# Mutating a nanobody against pyrimidine dimer DNA glycosylase

The target is pyrimidine dimer DNA glycosylase, an enzyme that begins the repair of ultraviolet-damaged DNA. The site spans helices and neighbouring loops, mixing hydrophobic and charged side chains.

Target sequence: MRMWLVPPSHMCRKHLLGEHVELHMLLGTLKKGKSITGFLSGGLIDPCRMYKRHGELVREMERRGYAHNSPLTEEECTEALRDYDCSTAHIDINANALELRRRCRECARLIPPEAVQS

Starting nanobody: QVQLVESGGGLVQAGGSLRLSCAASGSTSSLDIVGWYRQAPGKERELVAAILLRGGDTYYADSVKGRFTISRDNAKNTVYLQMNSLKPEDTAVYYCAALDTRRSELYWGQGTQVTVSS

Computed backbone of the complex, before any changes:
Amino acid sequence: MRMWLVPPSHMCRKHLLGEHVELHMLLGTLKKGKSITGFLSGGLIDPCRMYKRHGELVREMERRGYAHNSPLTEEECTEALRDYDCSTAHIDINANALELRRRCRECARLIPPEAVQS
Amino acid sequence: QVQLVESGGGLVQAGGSLRLSCAASGSTSSLDIVGWYRQAPGKERELVAAILLRGGDTYYADSVKGRFTISRDNAKNTVYLQMNSLKPEDTAVYYCAALDTRRSELYWGQGTQVTVSS
């Protein structure tokens, strides 16, 4: 599971849809009480940003005309995180943008050079 | 209540192919996303591929891009993972997961072992 937190307009279709799927799987994992510790320690997820990030991804998917019917409510996220300490997560968004540019040619075309240091 | 039955795992030589199947039964009309996860010993379970049942959009992890194909039989509640050009690092237990996004309910199959020998 990985949250990029890069502006959704900078992400190719594959990575945009991938992060959207990962947020739903993250919520489902939390509701089942399964461990997310490895993803937290790796700086891969920030569960407290899940609701807001989902909305950002959906807005961009709608702008591109991608079909979706996958609501994720604030109430569900709040309930799933009621005992979670939000201060424990940290995502380096600039590092994520660099990694997307390195691993994916499509994202490299979409991410402007000024969004990352050369 | 949803039940997932996986099949198609086994032992295969590097460069070979396998096709995994995930048959869903029960209250399947509310399912929105089906994905394949894999877990190697001592590692976190990772998302390999997913399909949004509405619209048919797909996601692939970078490690399997171009080698694996997720697909759906429109006449059945069955999702497939065609795995080509298999490598020893693809060795893992593969799990089917299905998500009811309205209830944020995540269902798992029992897992099927895939072993790729060099």

Every structure here is a computed model, and every binding outcome is a prediction drawn from such models rather than a measurement. Numbering is sequential along each chain, not an antibody scheme. Mutated residues always belong to the binder, and their contact partners to the target. Each mutant is built on and compared with the current lead, initially the starting nanobody.

## 1. R54Y, L99G, S104G

R54 in CDR2 touches target N69. In CDR3, L99 meets H24, while S104 contacts L27 and K31 and hydrogen-bonds to E76. Is this mutant a downgrade?

Prediction: Yes, a downgrade. No reliable pose emerges, so its contacts are unknown. Two glycines may cost packing and loosen CDR3.

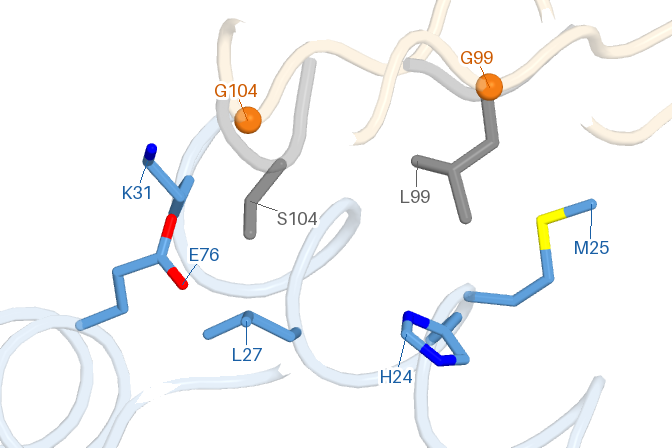
L99G and S104G laid onto the starting pose near H24, K31 and E76, with old side chains gray, new ones orange and target residues blue. Each close-up shows one of several predicted models, with close polar atoms joined by dashes; only those that persist from model to model count as bonds in the text.

## 2. L99Y, L106A

L99 rests against target H24, and L106 against M25 and G28. Do these CDR3 mutations affect binding?

Prediction: They seem to: binding improves greatly, and this becomes the current lead. Y99 hydrogen-bonds to H24 and reaches G28. A106 keeps both contacts and adds a backbone hydrogen bond with G28. Binder D32, Y37 and R45 gain hydrogen bonds to S70, E22 and M1, respectively. Alanine may let the loop settle closer while tyrosine gives histidine a polar partner, though neither effect is isolated.

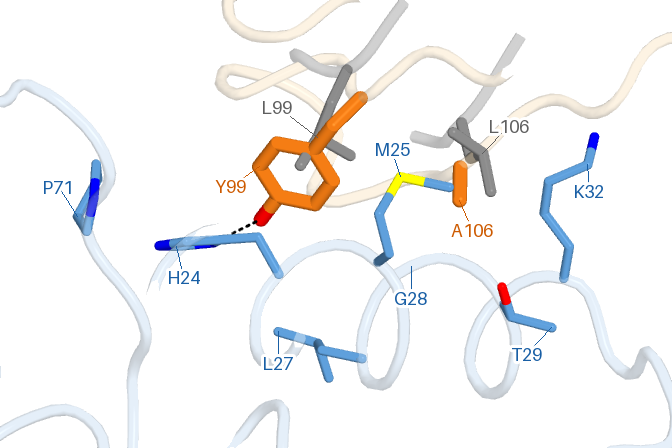
L99Y and L106A beside target H24, M25 and G28.

## 3. R54T, Y59S, R103D

R54 touches target N69, Y59 in CDR2 covers K14 and G18, and binder R103 makes a backbone hydrogen bond to K31. Is binding increased, decreased or unchanged?

Prediction: Decreased. T54 contacts A67 through N69, D103 keeps the backbone bond, and S59 touches L17 and hydrogen-bonds to the K14 and G18 backbone. These gains may not replace tyrosine's fit over glycine, which leaves room for a flat ring.

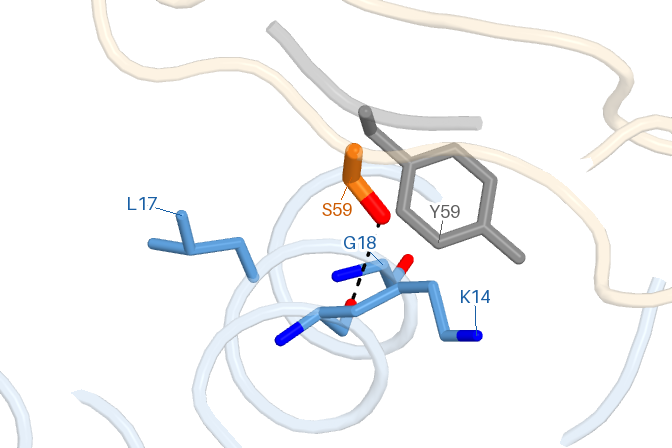
Y59S beside target K14, L17 and G18.

## 4. Y99V, Y107S

Y99 hydrogen-bonds to target H24 and touches G28, while Y107 in CDR3 lies against K32. Do these mutations strengthen the binder's hold?

Prediction: No, binding gets much weaker. V99 touches H24 and M25, but its side chain cannot hydrogen-bond. S107 trades packing for a hydrogen bond to K32, and binder D32 loses its bond to S70. Either missing ring could be responsible.

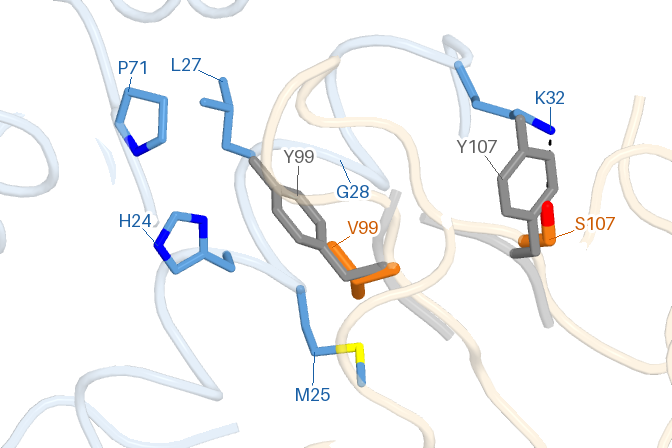
Y99V and Y107S near target H24, M25 and K32.

## 5. D57F, A98F, T101I

D57 in CDR2 forms a salt bridge with target R13. In CDR3, A98 grazes M25 and T101 hydrogen-bonds to the N69 backbone. Should this mutant count as a downgrade?

Prediction: No, an upgrade, and all three mutations carry forward. F57 spreads across R13, K14 and L17, I101 rests on S70 and P71, and F98 still only grazes M25. Packing against leucine, proline and the carbon stems of basic residues plausibly outweighs the lost polar bonds.

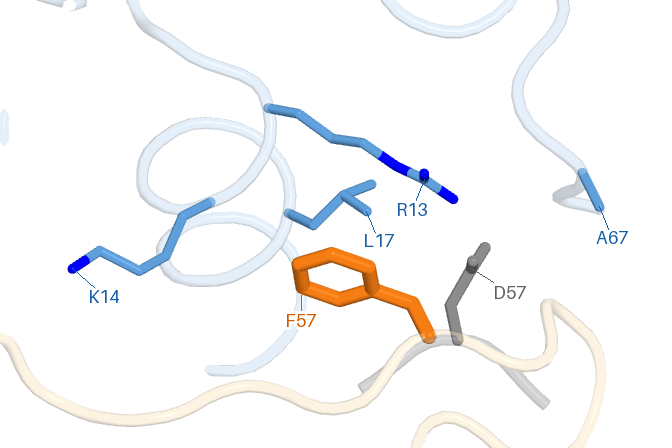
D57F beside target R13, K14 and L17.

## 6. F57L, I101M, A106G

F57 covers target R13, K14 and L17, I101 meets S70 and P71, and A106 sits against M25 and G28. Do these mutations affect binding?

Prediction: They seem to: binding weakens sharply. The pose is too uncertain to assign contacts. Losing the ring and adding flexibility to CDR3 may both contribute.

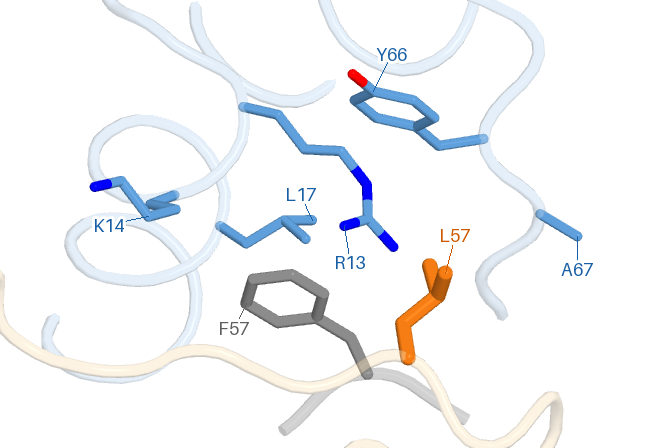
F57L near target R13, K14 and L17.

## 7. G55A, Y107W

G55 in CDR2 has no consistent target contact, and Y107 leans on K32. Is binding increased, decreased or unchanged?

Prediction: Increased, making this the current lead. A55 brushes R13 and A67, W107 stays on K32, and binder A106 gains a backbone hydrogen bond to K32. The broader ring may cradle lysine better, though alanine could also help by stiffening CDR2.

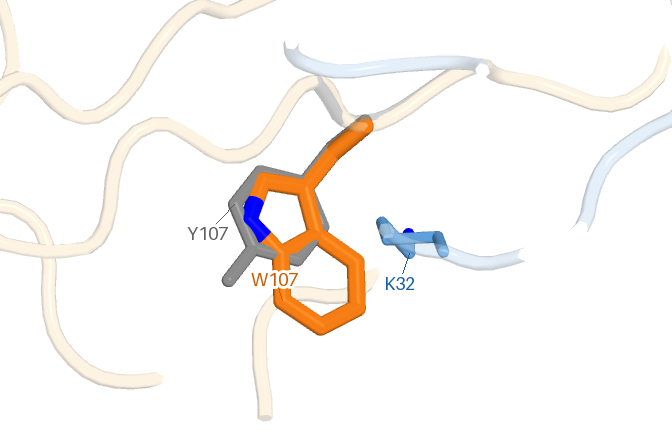
Y107W beside target K32.

## 8. Y99L, I101S, S104D

Y99 hydrogen-bonds to target H24, I101 contacts S70 and P71, and S104 touches K31 and hydrogen-bonds to E76. Does this mutant hold the target more tightly?

Prediction: No, binding gets far weaker. L99 touches H24 and M25 without the hydrogen bond. S101 bonds to H24 and S70, and D104 bonds to H24 but sits near the negative E76. Repulsion and the lost tyrosine probably outweigh the new bonds.

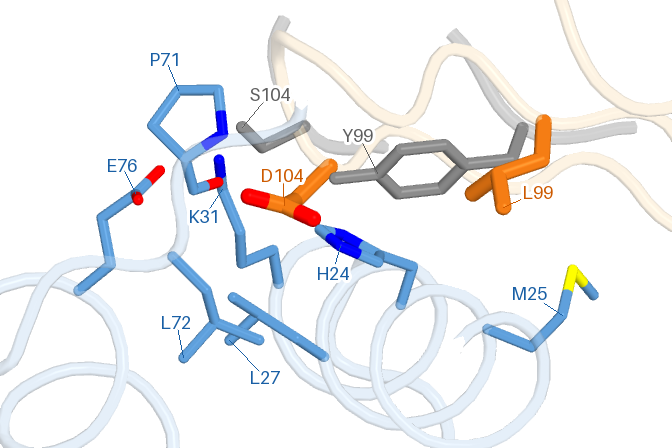
S104D and Y99L near target H24, L27 and E76.

## 9. I33Y, Y59I, A106V

I33 in CDR1 touches target V21, Y59 covers K14 and G18, and A106 fits against M25 and G28. Is this a step down from the current lead?

Prediction: Yes, a large one. Y33 hydrogen-bonds to H20 and S70, and I59 shifts to L17. V106 reaches T29 but loses the backbone bond with G28, suggesting that extra bulk holds the loop off the helix.

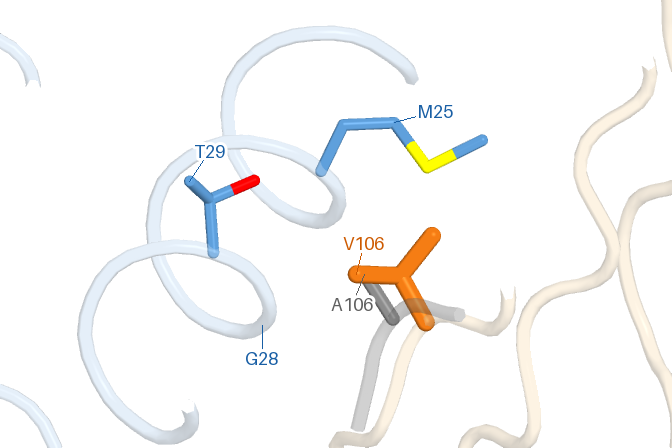
A106V beside target M25, G28 and T29.

## 10. I33L, A55D

I33 rests on target V21, and A55 skims R13 and A67. Do these mutations affect binding?

Prediction: They seem to: binding weakens greatly. L33 adds contact with M25, while D55 skims only A67. Binder D32 and Q39 lose hydrogen bonds, and F57 leaves target K14. The local contacts explain little, but these wider losses suggest a shifted binder.

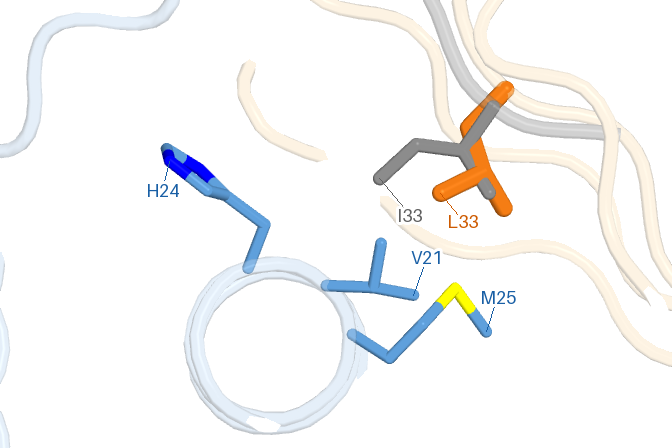
I33L beside target V21, H24 and M25.

## 11. Y59H, F98I

Y59 lies over target K14 and G18, and F98 grazes M25. Is binding increased, decreased or unchanged?

Prediction: Greatly decreased. H59 keeps both contacts and hydrogen-bonds to the K14 backbone, while I98 still grazes M25. Binder Q39 loses its bond to G38, but the contacts hardly explain so large a drop.

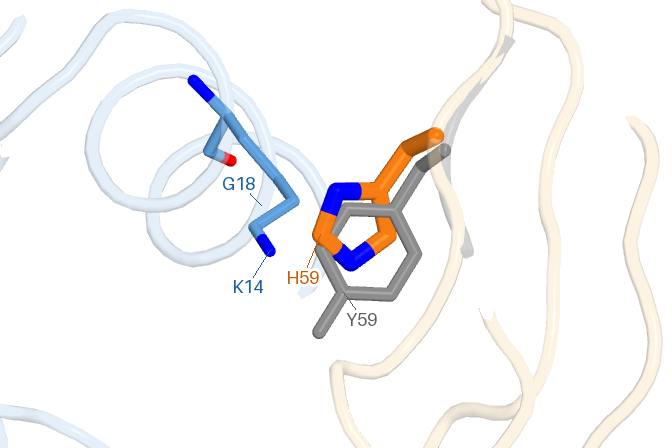
Y59H beside target K14 and G18.

## 12. F57K, Y59W

F57 spans target R13, K14 and L17, and Y59 covers K14 and G18. Do these mutations strengthen binding?

Prediction: No, it gets much weaker. W59 retains both contacts and bonds to the K14 backbone, but K57 gives up the packing and places a positive charge near R13. That is a likely cost, though tryptophan's bulk may contribute.

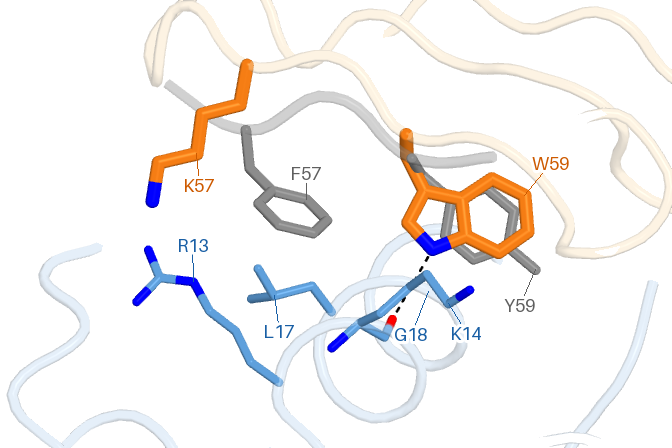
F57K and Y59W near target R13, K14, L17 and G18.

## 13. I33Y, Y59G

I33 contacts target V21, while Y59 meets K14 and G18. Is this mutant a downgrade?

Prediction: Yes, a severe one. The model gives no dependable pose. Crowding at position 33 and a gap at 59 are possible causes.

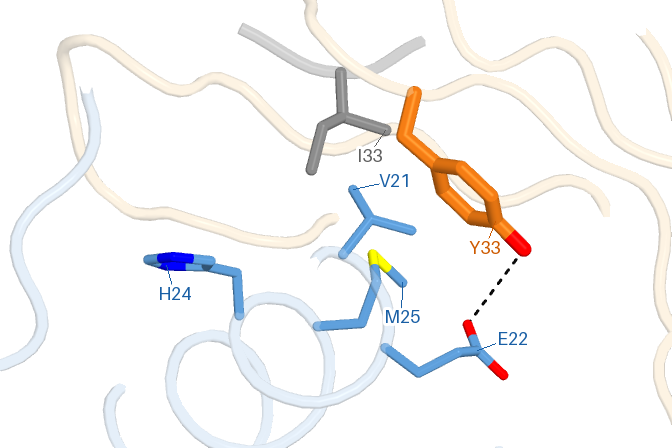
I33Y near target V21, E22, H24 and M25.

## 14. Y59T, F98A, S104A

Y59 covers target K14 and G18, F98 brushes M25, and S104 touches K31 and hydrogen-bonds to E76. Do these mutations affect binding?

Prediction: They seem to: binding falls steeply. T59 exchanges packing for a bond to the K14 backbone, A98 still brushes M25, and A104 keeps K31 but loses E76. The missing tyrosine ring and serine hydroxyl may both matter.

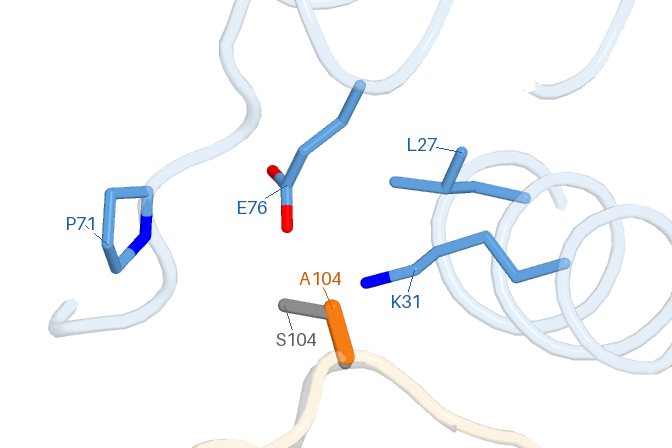
S104A near target L27, K31 and E76.

## 15. A97I, W107E

A97 in CDR3 lightly touches target M25, and W107 lies along K32. Is binding increased, decreased or unchanged?

Prediction: Greatly decreased. I97 presses against M25 and E107 forms a salt bridge with K32, but binder A106 and Q39 lose hydrogen bonds to K32 and G38, respectively. A charge pair may poorly replace the ring, or isoleucine may crowd the interface.

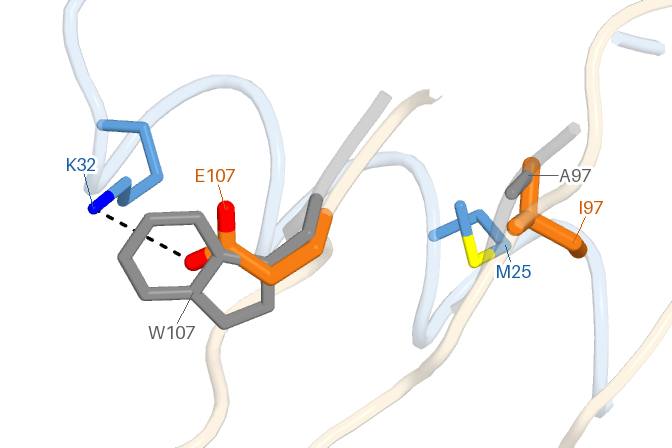
A97I and W107E beside target M25 and K32.

## 16. F98Y, R103K

F98 grazes target M25, and binder R103 bonds through its backbone to K31. Do these mutations tighten the hold?

Prediction: No, binding gets weaker. Y98 and K103 make the same contacts as before, leaving the decline unexplained.

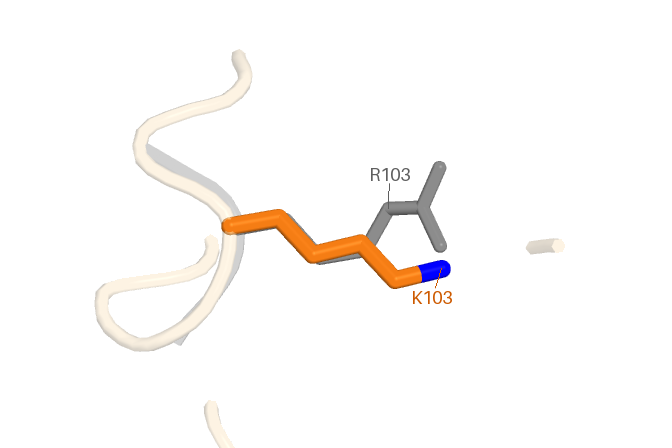
Binder mutation R103K, with no target residue close enough to draw.

## 17. R103H, E105D

Binder R103 makes its backbone bond to target K31, and E105 in CDR3 rests against K32. Should this mutant count as a downgrade?

Prediction: Yes, a large one. H103 keeps the bond, but D105 only skims G28 and K32, and binder D32 and Q39 lose hydrogen bonds. Aspartate may be too short to lie along the lysine.

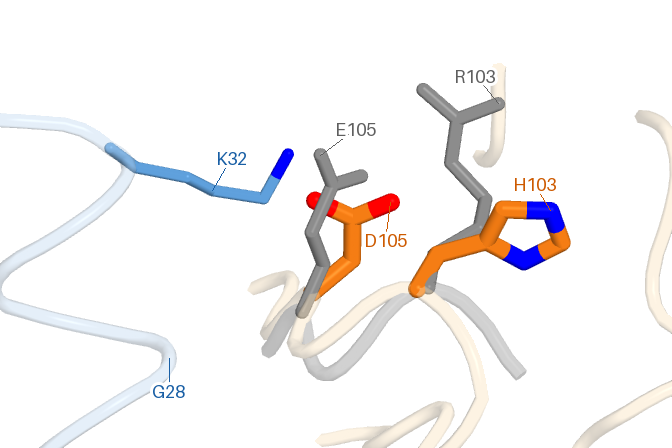
R103H and E105D with target G28 and K32.

## 18. F57L, R103L

F57 covers target R13, K14 and L17, while the backbone of binder R103 bonds to K31. Do these mutations affect binding?

Prediction: They seem to: binding weakens greatly. L103 preserves the backbone bond, but L57 reaches only L17. Leucine probably cannot span the patch as a ring does, though losing arginine may also matter.

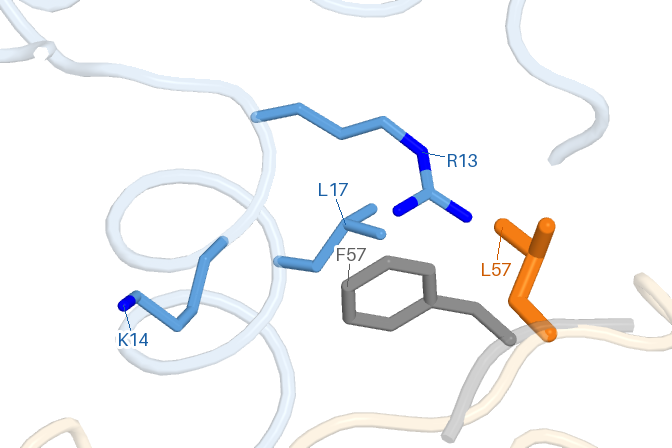
F57L beside target R13, K14 and L17.

## What this target wants from a binder

The best design is mutant 7, which carries G55A, D57F, A98F, L99Y, T101I, L106A and Y107W. Its modelled interface is confident, and it is predicted to bind far better than the start.

Final sequence: QVQLVESGGGLVQAGGSLRLSCAASGSTSSLDIVGWYRQAPGKERELVAAILLRAGFTYYADSVKGRFTISRDNAKNTVYLQMNSLKPEDTAVYYCAFYDIRRSEAWWGQGTQVTVSS

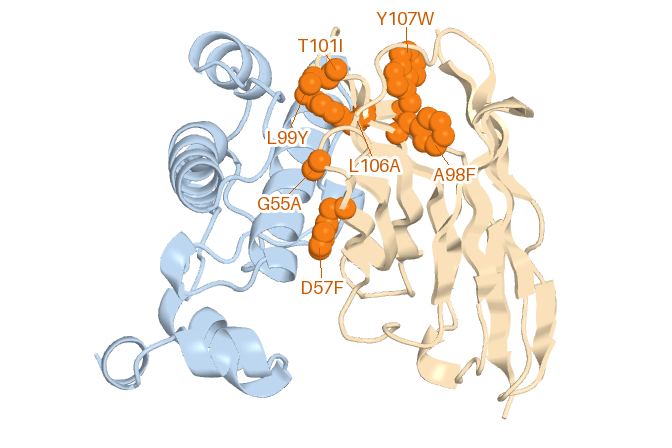
The final complex, with the target pale blue, the binder pale orange and side chains that differ from the start as orange spheres.

Because every mutant combines mutations, preferences at single positions are inferences. The predictions favor aromatic binder residues along the target's helices: phenylalanine at 57 across R13, K14 and L17, tyrosine at 59 over K14 and G18, tyrosine at 99 bonding to H24, and tryptophan at 107 against K32.

They also favor small residues where CDR3 approaches closely, with alanine at 106 against G28 and serine at 104 bonding to E76. Isoleucine suits position 33 against V21 and position 101 against S70 and P71. The binder's framework contributes too: Y37 bonds to target E22, W108 packs around M25 and F39, and D62 forms salt bridges with target K14 and R103.

The predictions disfavor like charges beside target R13 or E76, glycine substitutions in CDR3, extra bulk at binder position 106, and trading ring packing for a hydrogen bond or salt bridge. They also favor keeping binder F98 and R103, although the contacts do not show why.